# Interface chemistry of a minibinder against a four-helix bundle copper-binding protein

The target, a four-helix bundle copper-binding protein from Verrucomicrobiota, is represented by this sequence: MWPPKFSDCIEACNTARRRCERLVTTALAQPDVNVVAATIAIARDCSRIATLTTQLLERGSKYAYPLCDLCAHACEELAKACDKHADIEAFSRCGEACRKCAQECGKLAKMKKPAKR

The starting design is a 71-residue minibinder: SSREEFERDVEEVIELLERLMSAGGNSPWLREVLEYLEDLLENNGDDEDYVEHLEILKKRVREVLKAIESS

Folding the sequences together gives this model.
Amino acid sequence: MWPPKFSDCIEACNTARRRCERLVTTALAQPDVNVVAATIAIARDCSRIATLTTQLLERGSKYAYPLCDLCAHACEELAKACDKHADIEAFSRCGEACRKCAQECGKLAKMKKPAKR
Amino acid sequence: SSREEFERDVEEVIELLERLMSAGGNSPWLREVLEYLEDLLENNGDDEDYVEHLEILKKRVREVLKAIESS
């Protein structure tokens, strides 16, 4: 069981990861995949980042904190990309999950960030 | 075992950052994350059993940072 301060971030990252996977599946089924290809690429990156972040948080690794910082930035980028296709439910839900994930990861990144940034 | 976990964690983080750099270009926040990782490696690399391997990992981080600066 992980420390209580990590549980909100872990839940948010797991939700974002699942929504990224759903987004990719939905996007690949679109009539014109080329229109959403850039968003697929970002979603795949966010899924990998969120997965590694939760794994490191679960075992108490201090290297989770740089990953939280990266995850927050990547999720913000994906949320913006999702907004371009918000008429597709999977994209809207993914953007929502990513904004929450960015918020929670940002909190943790600030707790261990070196004084210089 | 926990030392092996630290090395694996750091290696996975570096590989992820290298891939993002090559695919997504040079984002300013990517440099910030790499500097964050470098500081953690320097502040926690005093375990004698891992000195040589940790130096290799630190070198990889510096090489990625240098590639960002030269682009």

The site is a mostly helical face. Target I49, L52, L56, P66, L67 and L70 form a nonpolar patch, bordered by charged target D45, R48 and R59 and by a loop carrying target S61 and Y63. The binder covers it with two helices. On helix 1, D9 forms a salt bridge with target R59, while V13, L16 and L20 meet the patch. Helix 2 adds W29, V33, Y36 and L40.

Every structure and binding outcome described here is a computational prediction, not a measurement. Each trial modifies the baseline, the best design so far. Residues belong to the binder unless assigned to the target.

## Trial 1

Taken as a set, F6->Q + R8->Y + V10->T appears to strongly disfavor predicted binding. The variant cannot be placed reliably on the target. In the baseline, F6 and V10 both lie against target Y63, whereas R8 has no steady partner, so making the two nonpolar side chains polar is a plausible cause.

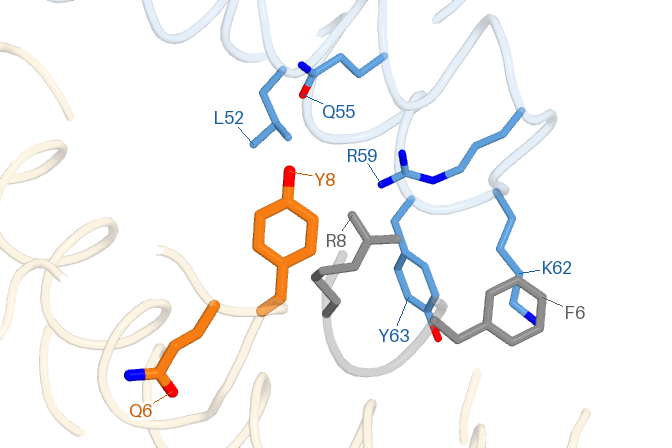
R8->Y and F6->Q, laid onto the earlier pose near target R59, K62 and Y63, with old side chains gray, new ones orange and target residues blue. Only one of the repeated predictions is pictured each time, with dashes for its possible hydrogen bonds; a bond that most other predictions lack is treated as absent in the text.

## Trial 2

With R19->Y + D39->W, the modelled complex is probably tighter than the baseline. R19 pairs with target D45 but also sits close to the like-charged target R48; Y19 rests against that arginine without the repulsion. On helix 2, D39 only grazes target P114, while W39 lies against it. Either gain may contribute, and both substitutions are carried forward.

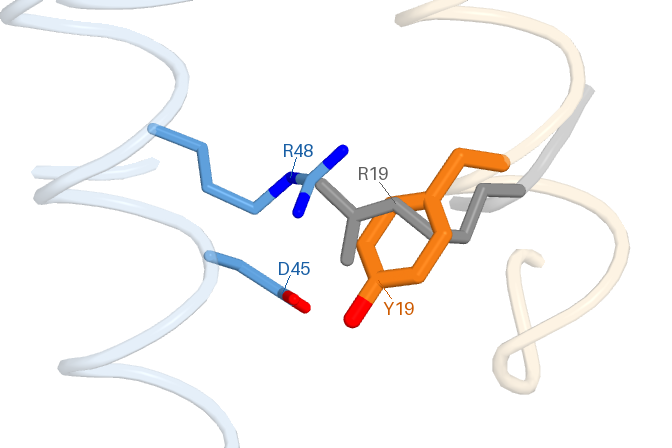
R19->Y beside target D45 and R48.

## Trial 3

In the case of D9->N + L40->I, predicted binding suffers greatly, and no dependable pose emerges. Baseline D9 touches target L56, pairs with target R59 and hydrogen-bonds to target S61, while L40 meets target Y63 and P66. A neutral amide cannot keep the salt bridge, which may explain the loss, although neither substitution is tested alone.

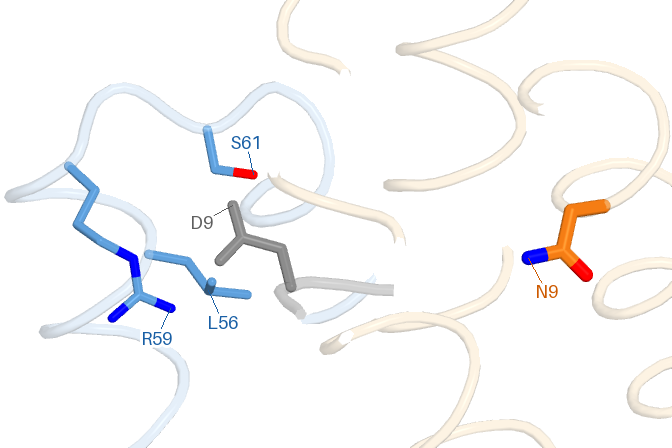
D9->N, laid onto the earlier pose, with target L56, R59 and S61.

## Trial 4

After E12->D + W29->L + E32->A, the complex is predicted to stay about as stable as before. D12 keeps the contact with target L52 and the salt bridge to target R59. L29 still meets target L70, trading target H73 for target D45 and A74. A32 touches target H73 and sheds both an attraction to target K113 and a repulsion from target D69. These exchanges may cancel, and the baseline stands.

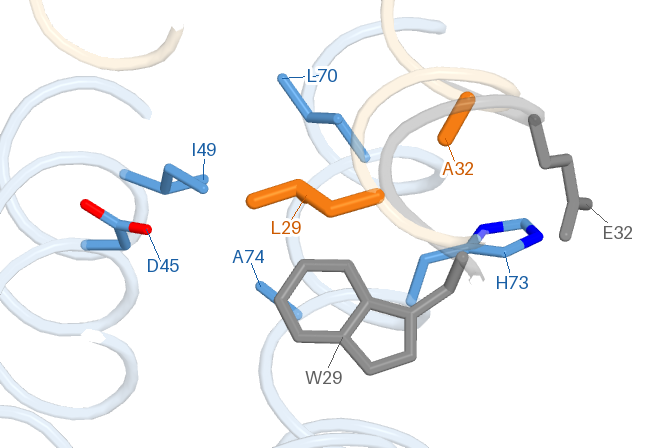
W29->L and E32->A near target L70, H73 and A74, with the old binder laid onto the new pose.

## Trial 5

Computed binding with D9->E + E32->Q + L40->Y worsens. E9 preserves the aspartate's contacts, while Q32 loses its charge interactions and only brushes target H73. The larger Y40 leaves target Y63 and reaches target K62, Y65 and K112. Elsewhere, V13 and V33 lose target L67 and P66 respectively, suggesting that the new contacts come at the expense of nonpolar packing.

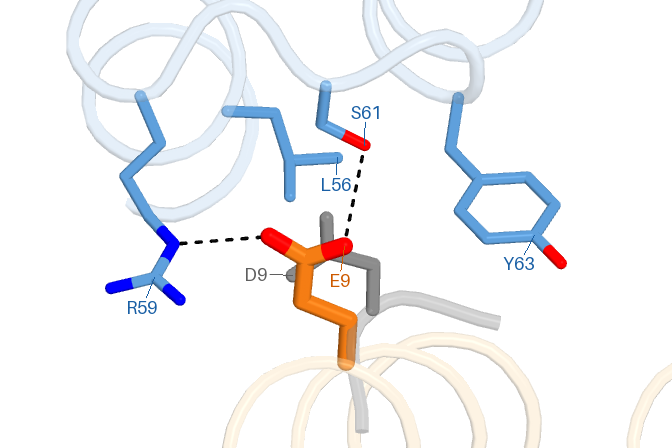
D9->E with target L56, R59, S61 and Y63.

## Trial 6

E5->M + E12->D + I56->E is expected to improve binding. E5 has no steady partner, but M5 lies along target R59, whose aliphatic stem can suit a flexible nonpolar chain. D12 keeps its salt bridge to that arginine, and position 56, on helix 3, stays off the interface.

The pose also shifts: R8 reaches target R59, L16 reaches target R48, and E32 moves away from target D69, while V13 and L20 lose target L67 and L70 respectively. The gain cannot be assigned to one substitution, and all three enter the baseline.

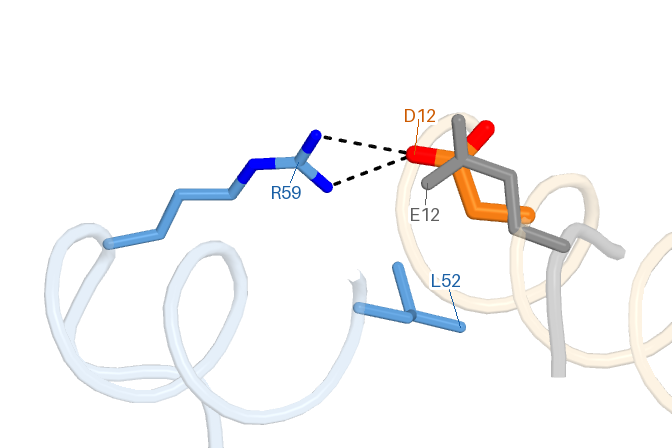
E12->D beside target L52 and R59.

## Trial 7

Taken together, F6->E + W29->M appears to be roughly binding-neutral in the prediction. E6 still touches target Y63 and adds a salt bridge to target K62. M29 keeps target D45, L70 and A74 but lacks the tryptophan's reach to target H73 and E77. A gain may be offsetting a loss, and neither substitution is kept.

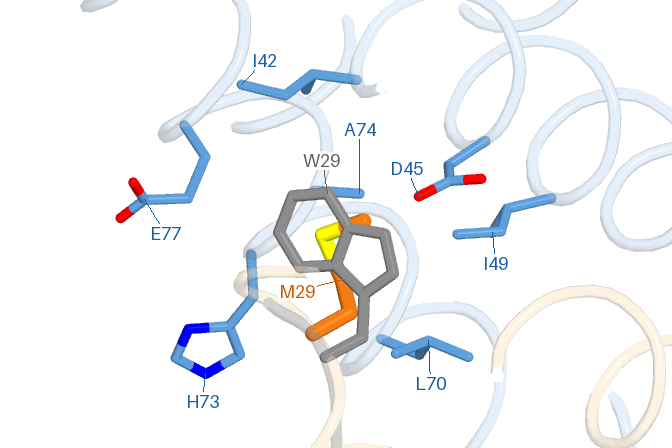
W29->M among target D45, L70, H73, A74 and E77.

## Trial 8

With D9->E + E32->R + Y36->A, the modelled complex is probably far looser than the baseline. E9 again retains its partners, and R32 adds target H73 to the existing contact with target L70. The clearest loss is at Y36, which in the current baseline hydrogen-bonds to the backbone of target Y63 and covers target P66 and L67. Alanine merely grazes the proline, making the missing ring the likeliest cause.

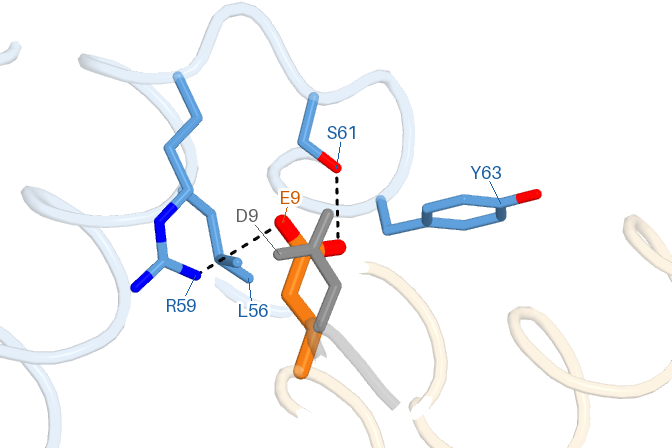
D9->E near target L56, R59 and S61.

## Trial 9

As for V10->R + L40->H + E42->F, predicted binding suffers. R10 gains a contact with target Y63, while position 40 leaves that ring for target P66 and D69. Position 42 has no steady partner before or after. The binder shifts, and both F6 and the Y36 hydrogen bond disengage from target Y63, so polar replacements near this tyrosine may disturb the fit around it.

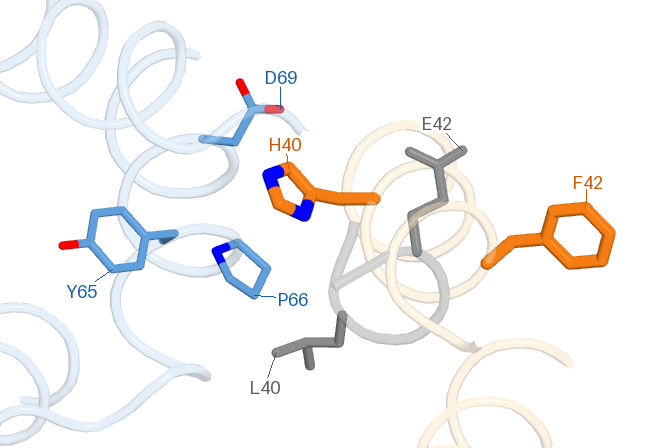
L40->H and E42->F with target Y65, P66 and D69, the old binder laid onto the new pose.

## Trial 10

Owing to F6->P + L20->S + Y36->F, the predicted complex weakens sharply and has no trustworthy pose. Each substitution carries a plausible cost. Proline removes a ring from target Y63 and can distort helix 1, serine shortens the side chain lying against target D45, and phenylalanine lacks the hydroxyl that bonds to the backbone of target Y63.

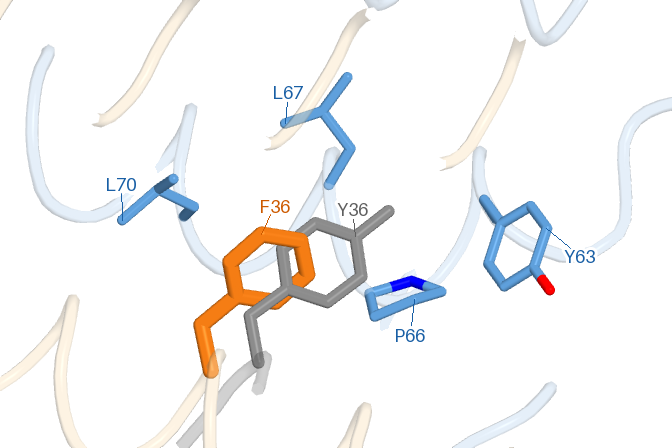
Y36->F with target Y63, P66, L67 and L70.

## Trial 11

Computed binding with E32->A + L40->I + N43->L improves greatly. N43 has no steady contact, whereas L43 rests against target Y63 and K116, extending the nonpolar face of helix 2. I40 keeps the contact with target Y63, and A32 withdraws a carboxylate from the nonpolar target L70. The new leucine is an attractive explanation, but it is not isolated. All three substitutions join the baseline, and the tolerance of I40 here points toward D9->N as the liability in trial 3.

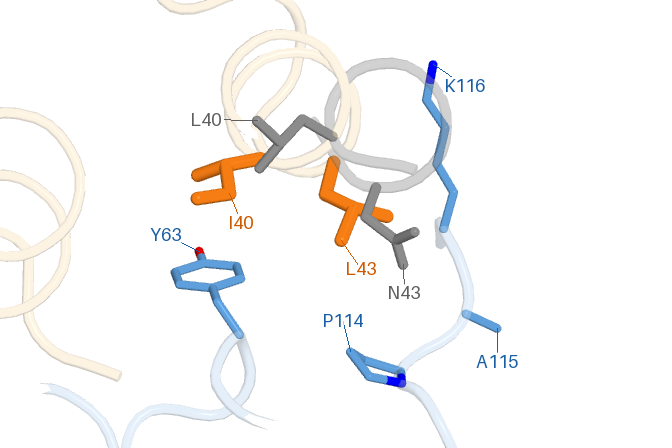
N43->L and L40->I with target Y63, P114, A115 and K116.

## Trial 12

D9->N + V13->I + W29->L is expected to weaken binding greatly. N9 replaces the salt bridge to target R59 with a hydrogen bond. V13 only skims target L52, whereas I13 reaches target Y63. W29 spans target D45, I49, L70, H73, A74 and E77, of which leucine keeps only the alanine. The pose shifts and Y36 loses its backbone hydrogen bond, so several losses probably combine.

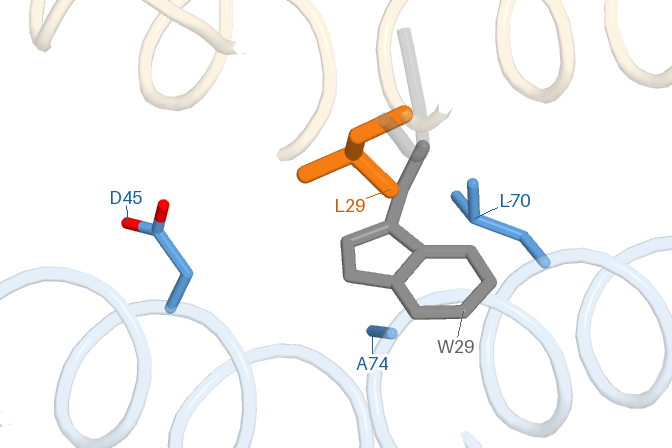
W29->L near target D45, L70 and A74, with the old binder laid onto the new pose.

## Trial 13

Taken as a group, M5->V + F6->L + W39->Y appears to strongly disfavor predicted binding. V5 and L6 keep target R59 and Y63 respectively, and V5 adds target S61. W39 spans target Y63, P66 and P114, but the smaller Y39 meets only target P66. D9 also slips off target Y63. Reduced aromatic coverage may contribute, though the contacts do not fully explain so large a drop.

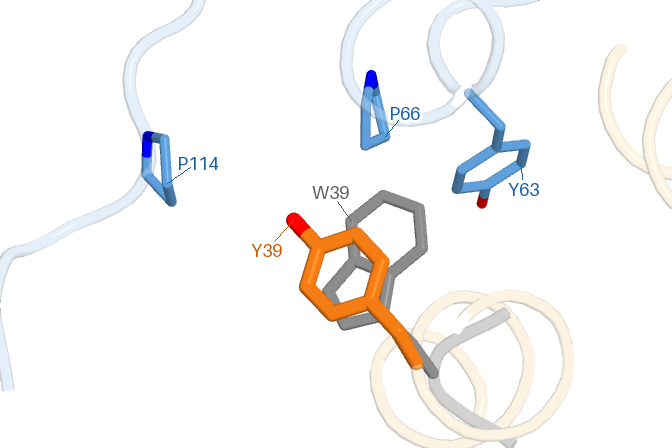
W39->Y with target Y63, P66 and P114.

## Trial 14

With V13->I + P28->A, the modelled complex is probably much looser than the baseline. I13 presses against target L56 and Y63, while A28, in the loop before helix 2, gives up a marginal contact with target D45. The binder shifts, separating M5 from target R59 and breaking the hydrogen bonds from S27 to target D45 and from Y36 to target Y63. The extra methyl group may act as a wedge, or the loop may depend on proline's rigidity.

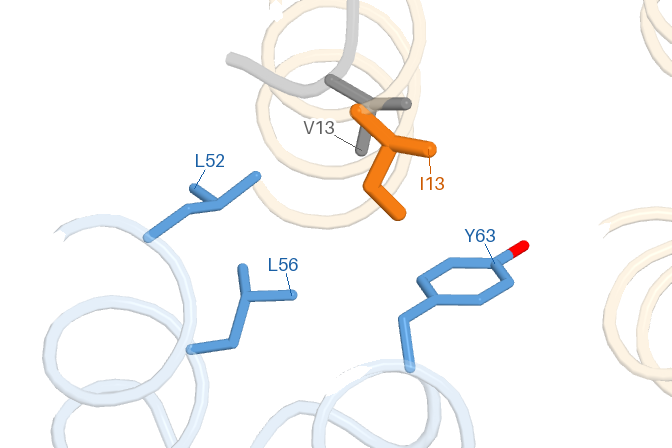
V13->I with target L52, L56 and Y63.

## Trial 15

In the case of D12->E + S27->A + W29->L, predicted binding suffers heavily. E12 keeps the salt bridge to target R59 and adds target L52. A27, however, has no hydroxyl for target D45, and L29 loses target L70, H73 and E77. The pose shifts, again costing Y36 its hydrogen bond. Since leucine at 29 is tolerated in trial 4, any penalty from it probably depends on the pose or the accompanying substitutions.

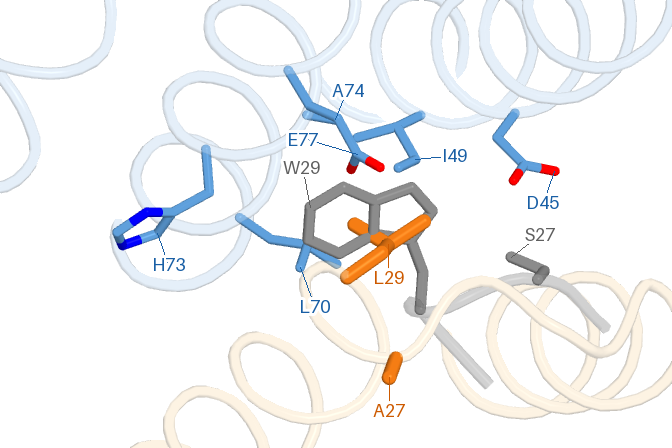
W29->L and S27->A among target D45, I49, L70 and A74.

## Trial 16

Owing to Y19->W + Y36->R + L43->I, the predicted complex weakens greatly. W19 keeps target R48 and adds target D45, while I43 trades target K116 for target K62 and P66. R36 abandons target Y63, P66 and L67 for a salt bridge with target D69, and in the shifted pose M5 leaves target R59. The new ion pair seems a poor replacement for tyrosine's combined packing and hydrogen bonding.

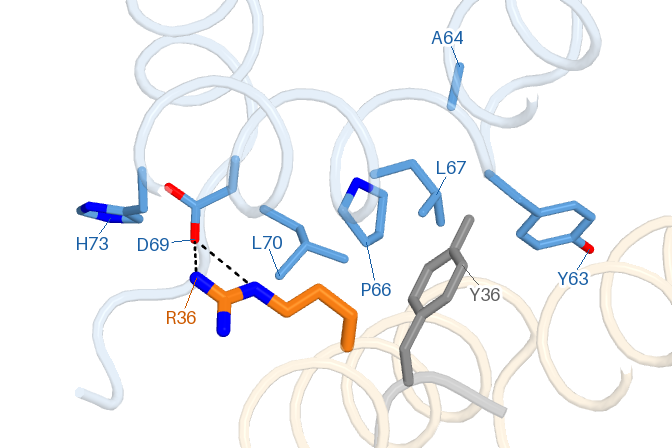
Y36->R with target Y63, P66, L67 and D69.

## Trial 17

Computed binding with S1->T + D9->H + P28->E worsens sharply, leaving no credible placement on the target. Baseline S1 has no steady contact, so the other two substitutions are likelier causes. Histidine removes the carboxylate that engages target R59 and S61, while glutamate replaces the loop proline with a negative charge near target D45.

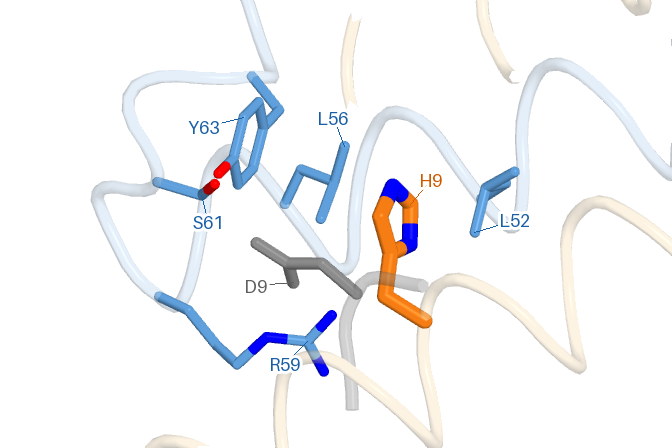
D9->H, laid onto the earlier pose, with target L56, R59, S61 and Y63.

## Trial 18

V13->I + Y50->F is expected to weaken binding greatly. I13 again exchanges a faint contact with target L52 for target L56 and Y63, and loop position 50, previously unengaged, also reaches target Y63. Added contacts alone do not explain the loss. Every variant carrying I13 fares far worse, however, which suggests crowding at this position even though the substitution is never tested alone.

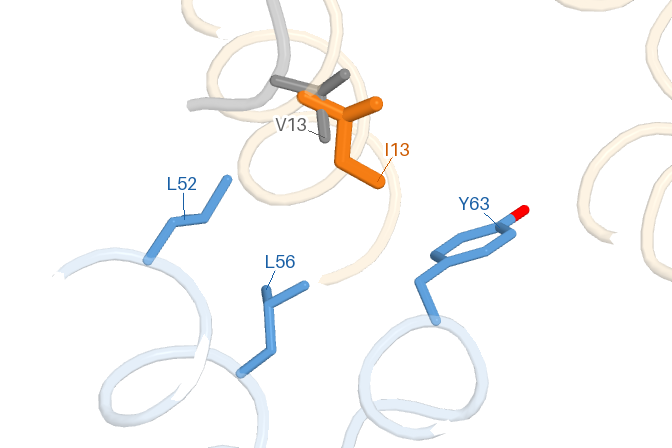
V13->I beside target L52, L56 and Y63.

## The final design and what the target favors

The best design is the baseline from trial 11, which is predicted to bind far better than the start. It carries E5->M + E12->D + R19->Y + E32->A + D39->W + L40->I + N43->L + I56->E.

Its sequence is: SSREMFERDVEDVIELLEYLMSAGGNSPWLRAVLEYLEWILELNGDDEDYVEHLEELKKRVREVLKAIESS

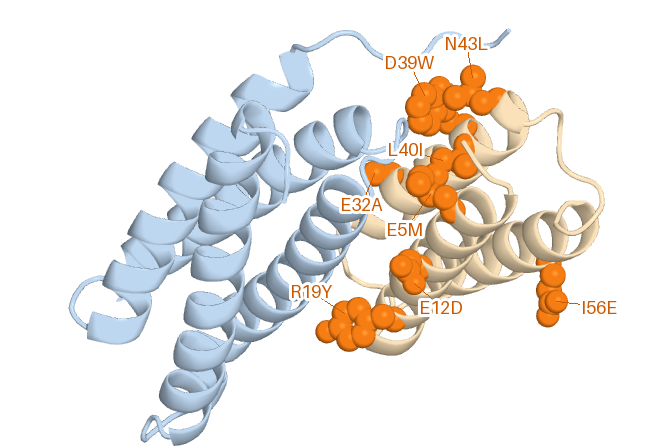
The whole final complex, with the target pale blue, the binder pale orange and the side chains that differ from the start as orange spheres.

Because the substitutions come in groups, preferences at single positions remain inferences. Above all, the predictions favor surrounding target Y63 with aromatic and aliphatic side chains, here F6, Y36, W39, I40 and L43. Tyrosine at 36 offers both a ring for target P66 and L67 and a hydroxyl for the target backbone, a bond lost in many poorer variants. Tryptophan at 39 is broad enough to reach target P114 as well.

On helix 1, the predictions favor aspartate at 9 for target R59 and S61, supported by an acid at 12 and methionine at 5. L16 covers target I49 and L52, and an uncharged ring at 19 suits target R48. Around the start of helix 2, they favor a hydroxyl at 27 for target D45 and accept a small neutral residue at 32. Tryptophan gives the widest coverage at 29, although leucine and methionine are tolerated in earlier backgrounds.

The predictions argue against replacing D9 or Y36, enlarging V13, and disturbing the S27 and P28 loop. Extra contacts appear to help little when they displace the binder from its fit around target R59 and Y63.